Engineer: The target is a DUF3806 domain-containing protein from Streptomyces: MHPSDRDDLYAERSENLEHWVRDMESKVLYLADLLEIYPASELLEDPRLAIAYMDELYECEHIEELDDANFAKVFSVLLSFVGYYLIRKFDGHWEVDADRESPSYARYLVCLPDPHSDSEVCIDIGERVNEFLHEPVGRSFLRFLIRLEGLVAP

The starting nanobody, numbered sequentially along its chain, is: EVQLVESGGGLVQPGGSLRLSCAASGFTFSIYFMSWVRQAPGKGLEWVSYISDYGYFINYADSVKGRFTISRDNSKNTLYLQMNSLRAEDTASYYCARQGWLSNDYEVWGQGTLVTVSS

Analyst: All structures here are modelled, and every effect on binding is a prediction, not a measurement.

Engineer: The binder's D53, in CDR2, forms a salt bridge with target K27 and a hydrogen bond with S76. What does D53->W do?

Analyst: Predicted affinity decreases sharply, and no reliable pose emerges. Tryptophan probably crowds the site while leaving the lysine without its negative partner.

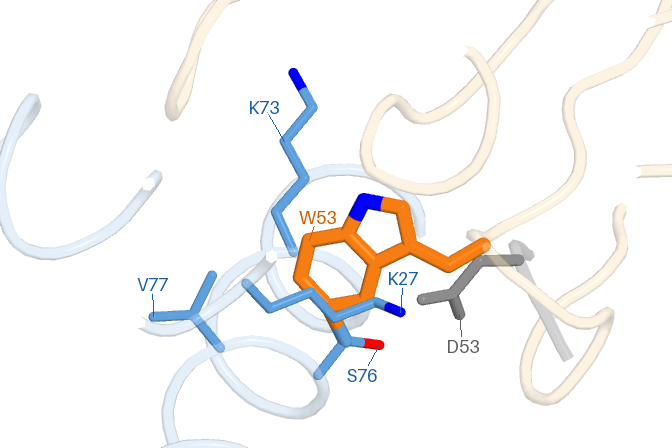
D53->W beside target K27, K73, S76 and V77, with the old side chain gray, the new one orange and target residues blue. In every panel, a dashed line is a polar contact in that particular model; a bond that most other predictions lack is treated as absent in the text.

Engineer: What about D53->H + Y54->H + G100->Q? Binder Y54 lies against target W20 and hydrogen-bonds to D23, while G100, in CDR3, bonds to K73 through its backbone.

Analyst: There is a large decrease in predicted affinity, and the placement is uncertain. Losing the salt bridge may contribute, but the mutations cannot be judged separately.

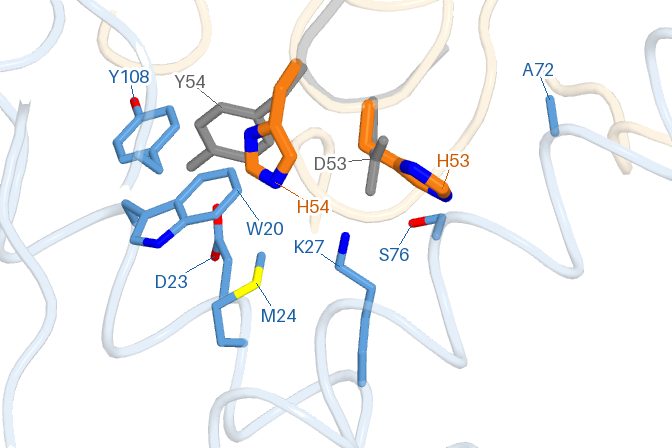
D53->H and Y54->H overlaid on the template's pose, near target W20, D23, K27 and S76.

Engineer: The binder's Y56, also in CDR2, rests on target W20. How does Y56->L fare?

Analyst: Predicted affinity increases, making this the template. Leucine only grazes target R13 and F75. Binder Y50 takes over from N59 in hydrogen-bonding to D68, and I31 leaves target S26. A smaller hydrophobic side chain may let the loop settle more comfortably.

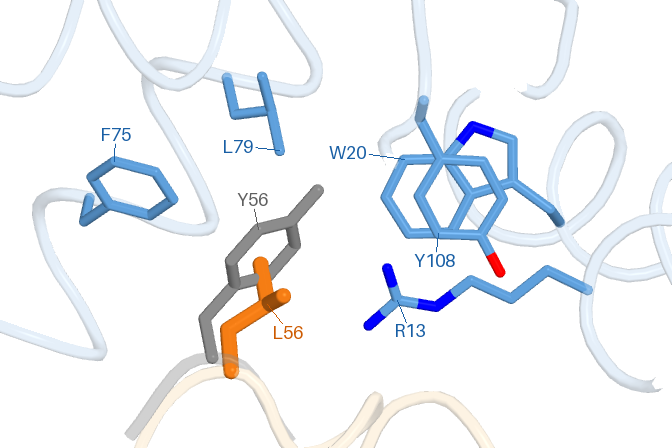
Y56->L among target R13, W20, F75 and L79.

Engineer: In CDR1, binder S30 hydrogen-bonds to target D23. What happens with S30->G?

Analyst: Predicted affinity increases greatly, and the template now carries both mutations. Glycine hardly reaches D23, but binder I31 gains target Y30, and the framework's S75 meets target H19 and hydrogen-bonds to N16. Binder Y50 loses D68, and W101 its packing on K73. Glycine's flexibility may allow a better overall fit, outweighing the lost bonds.

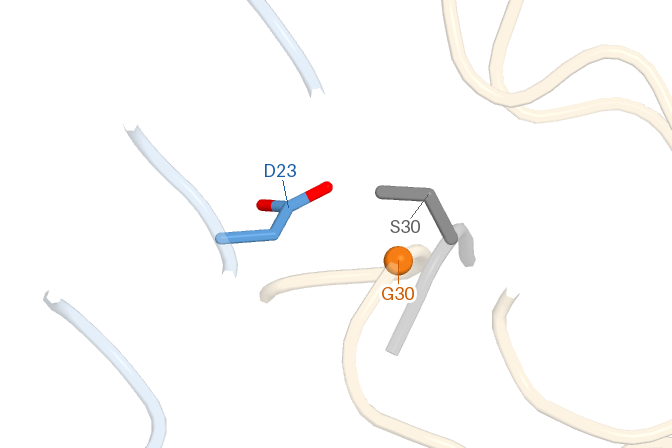
S30->G next to target D23.

Engineer: Take F57->K + G100->W + N104->H. Binder F57 sits against target F71, A72 and F75, G100 bonds to K73, and N104 skims D67, A69, N70 and K73.

Analyst: The variant shows a steep decrease in predicted affinity, with no dependable pose. Charge on a hydrophobic patch and bulk in place of glycine are both plausible causes.

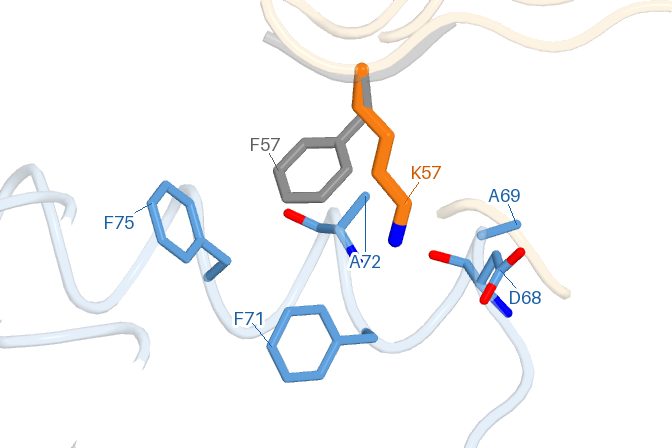
F57->K overlaid on the template's pose, near target F71, A72 and F75.

Engineer: Binder F33, in CDR1, covers target A72, K73 and S76. How about F33->W?

Analyst: Predicted affinity decreases heavily, and the complex is not modelled convincingly. The space against this helix may fit a phenyl ring but not the wider indole.

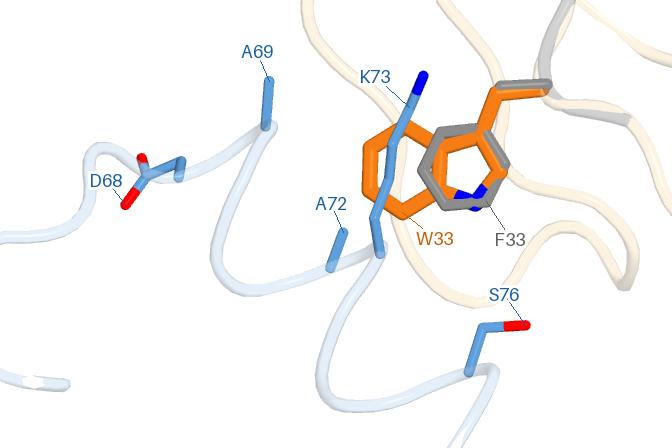
F33->W overlaid on the template's pose, facing target A72, K73 and S76.

Engineer: The binder's N59, in CDR2, now just brushes target D68. What does N59->R give?

Analyst: Predicted affinity is essentially unchanged, so the template stays. Arginine also only brushes D68 and forms no salt bridge. Opposite charges need suitable geometry as well as proximity.

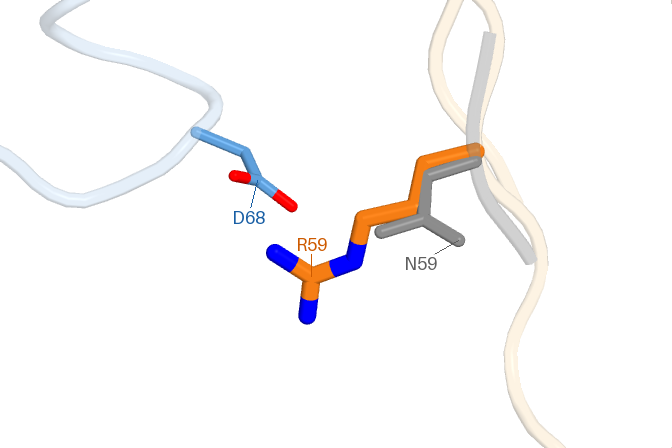
N59->R beside target D68.

Engineer: Binder I31 nestles against target D23, K27 and Y30. What is the effect of I31->H?

Analyst: A large decrease in predicted affinity, without a trustworthy pose. A flat, polar ring probably fits the nonpolar parts of these side chains less well than a branched aliphatic group.

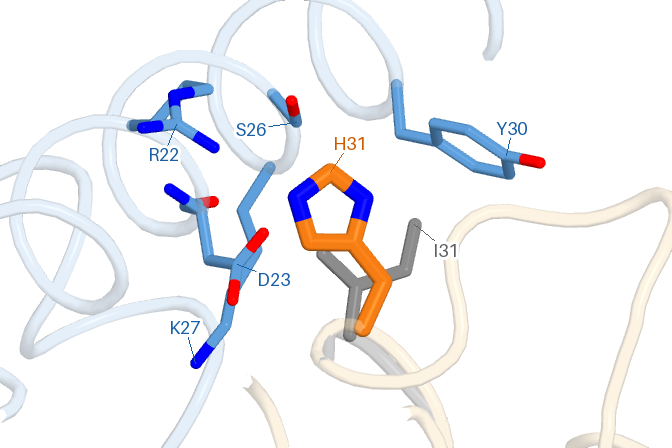
I31->H overlaid on the template's pose, near target D23, S26, K27 and Y30.

Engineer: The binder's L56 lightly touches target R13, F75 and L79. And L56->G?

Analyst: Predicted affinity decreases strongly, and the binding position is unclear. Such light contacts hardly explain that. Leucine may support the loop's shape or shield the hydrophobic edge of the site.

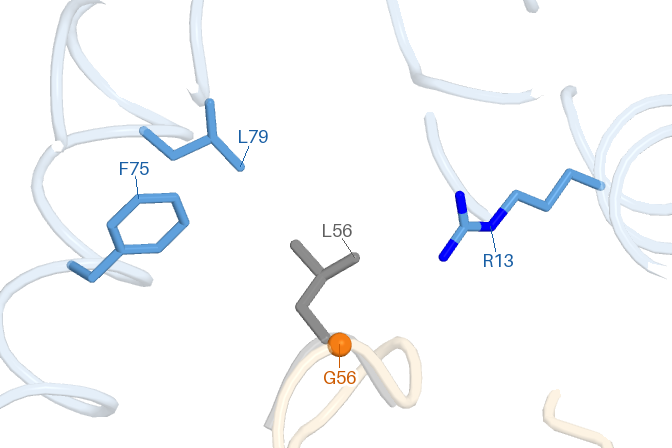
L56->G overlaid on the template's pose, near target R13, F75 and L79.

Engineer: Back at binder I31, against target D23, K27 and Y30, what does I31->W do?

Analyst: Here predicted affinity decreases by a wide margin. Tryptophan hydrogen-bonds to target S26 and packs against S26 and Y30, but gives up D23 and K27. Binder Y54 also loses a bond to the backbone of target W20. The ring seems too large for isoleucine's niche.

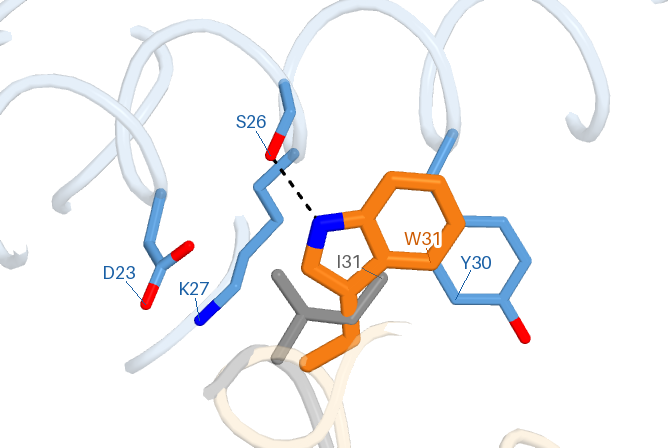
I31->W with target D23, S26, K27 and Y30.

Engineer: Consider Y32->T + F33->Y + G100->S. Binder Y32 grazes target Y30, F33 covers A72, K73 and S76, and G100 bonds to K73.

Analyst: Together they bring a large decrease in predicted affinity and leave the pose unresolved. The added hydroxyls at binder positions 33 and 100 may lack room, though no mutation is isolated.

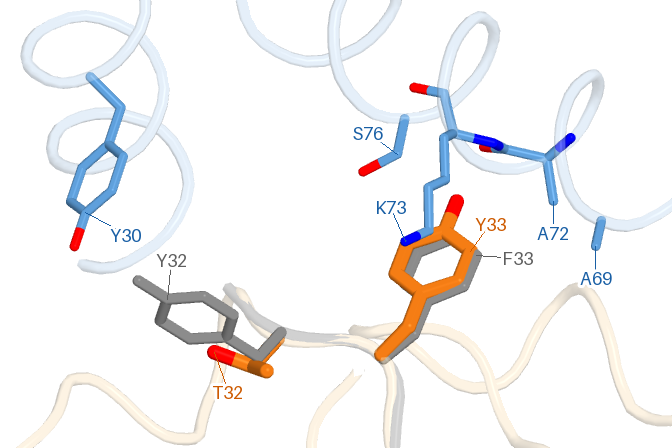
F33->Y and Y32->T overlaid on the template's pose, near target Y30, A72, K73 and S76.

Engineer: Binder Y50, in CDR2, leans on target A69. How does Y50->R compare?

Analyst: Predicted affinity decreases. Arginine keeps the A69 contact and binder W101 regains K73, so the contacts offer little explanation. An aromatic ring may simply cover alanine better than a flexible, charged chain.

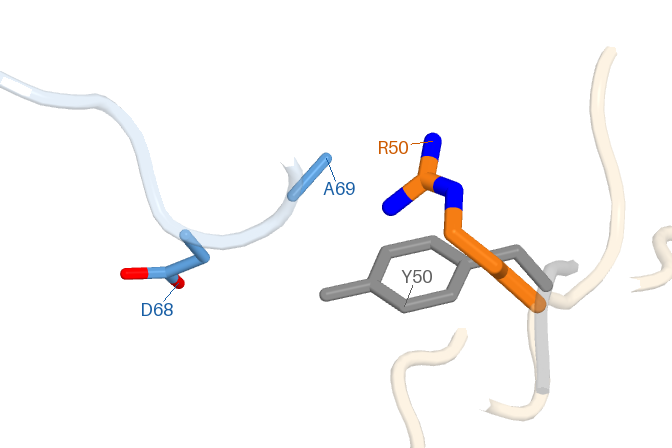
Y50->R beside target D68 and A69.

Engineer: What about I31->V + Q99->H + W101->F? Binder I31 touches target D23, K27 and Y30. In CDR3, Q99 packs against and hydrogen-bonds to K73, while W101 contacts target K27, Y30, L31 and V77.

Analyst: This variant increases predicted affinity and becomes the template. Valine keeps isoleucine's contacts, and histidine only skims K73. Phenylalanine trades target L31 for L34 and adds a backbone hydrogen bond to K73, while binder N104 gains a bond to the backbone of A69. The smaller ring may seat CDR3 better, but the credit belongs to the combination.

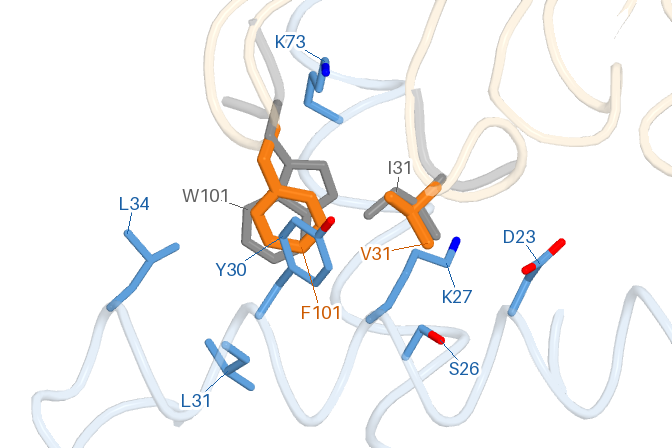
W101->F and I31->V among target D23, K27, Y30, L34 and K73.

Engineer: Now Y54->F + F57->L + N59->A. Binder Y54 packs on target W20 and D23, and hydrogen-bonds to D23 and the backbone of H19 and W20. F57 covers F71, A72 and F75, and N59 brushes D68.

Analyst: Predicted affinity decreases steeply, with no credible pose. Removing tyrosine's hydroxyl probably costs hydrogen bonds, and leucine offers less surface than phenylalanine. Either could contribute.

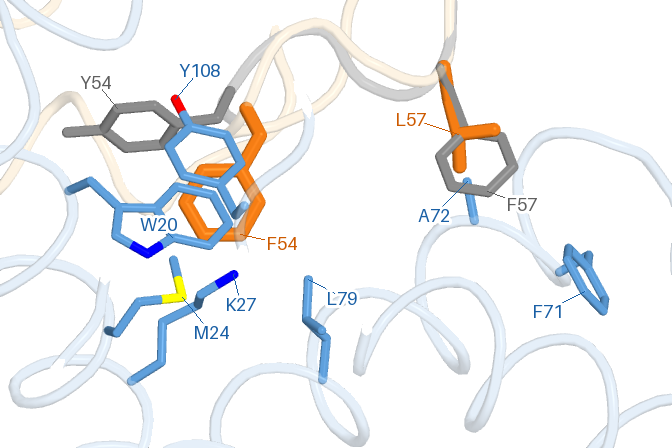
Y54->F and F57->L overlaid on the template's pose, near target W20, F71 and A72.

Engineer: Binder D53 still pairs with target K27 and S76. What does D53->L do?

Analyst: The decrease in predicted affinity is large, and the placement is doubtful. Leucine is much nearer aspartate's size than tryptophan is, which suggests that charge and hydrogen bonding matter here beyond fit alone.

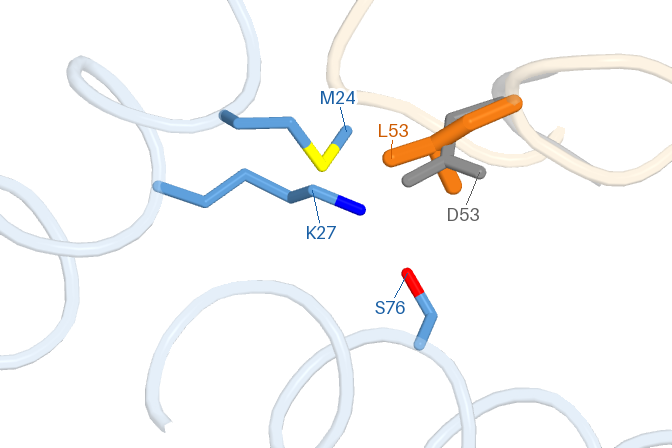
D53->L overlaid on the template's pose, near target M24, K27 and S76.

Engineer: In CDR3, binder S103 bonds to target K73 through its backbone. How does S103->L turn out?

Analyst: It decreases predicted affinity. That bond survives and binder H99 now packs against K73, but F101 loses its backbone bond to the lysine. The bulkier side chain may shift the loop.

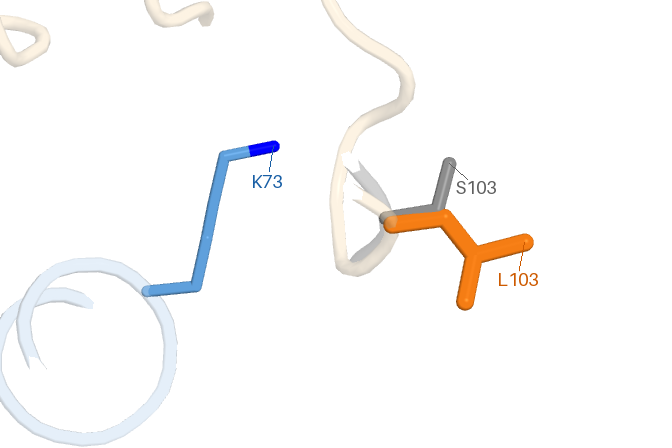
S103->L beside target K73.

Engineer: And G30->R + F33->L + N104->K? Binder G30 hardly touches target D23, F33 covers A72, K73 and S76, and N104 packs against A69 and K73 while hydrogen-bonding to N70 and the A69 backbone.

Analyst: Predicted affinity decreases greatly. Arginine gains target H19 and a salt bridge with D23, but leucine packs only against A69, and lysine only against N70. Binder V31 and Y32 lose target Y30, and binder S75 loses H19, although Y54 gains a bond to R13 and L56 reaches W20. The new contacts apparently cannot repay the losses.

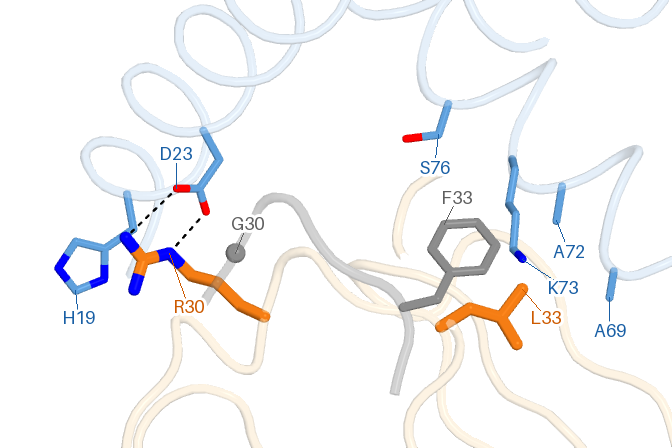
F33->L and G30->R with target H19, D23, A69, A72, K73 and S76.

Engineer: Which design is best overall?

Analyst: The one carrying S30->G + I31->V + Y56->L + Q99->H + W101->F. Its interface is modelled confidently, and its predicted affinity is far above the starting design's: EVQLVESGGGLVQPGGSLRLSCAASGFTFGVYFMSWVRQAPGKGLEWVSYISDYGLFINYADSVKGRFTISRDNSKNTLYLQMNSLRAEDTASYYCARHGFLSNDYEVWGQGTLVTVSS

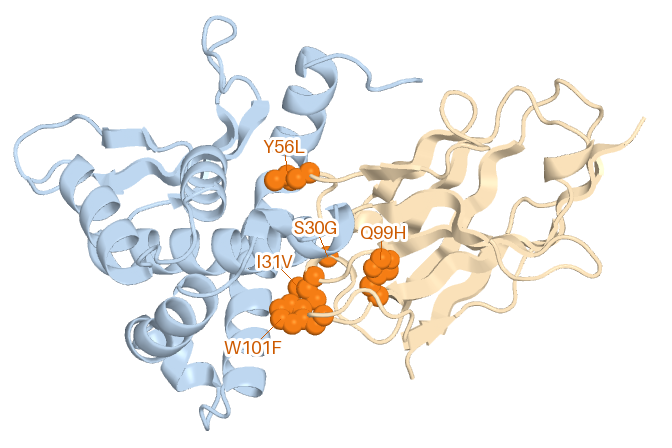
The final complex, with the target pale blue, the binder pale orange and the side chains that differ from the start as orange spheres.

Engineer: What does this target want from a binder?

Analyst: The predictions favor a close fit against its helices, held by polar anchors. Binder D53 supplies a carboxylate for target K27 and S76, and Y54 a hydrogen-bonding aromatic beside W20 and D23. The CDR3 backbone at G100, F101 and S103 holds target K73, with N104 bonding to A69 and N70.

Around these, they favor aromatic rings: binder F33 over target A72, K73 and S76, Y50 over A69, F57 over F71 and F75, and F101 against Y30, L34 and V77, with L102 also on L34. Binder position 30 does best with glycine, 31 with a compact branched hydrophobe, and 56 with leucine. The evidence for Y54, F57, G100, F101 and N104 is weaker, since they change only in combinations.

The predictions argue against removing the charge at binder position 53, putting rings at 31, adding bulk at 33 or 103, stripping 56 to glycine, and placing arginine at 50. A new hydrogen bond or salt bridge is not expected to help when it comes at the cost of the surrounding fit.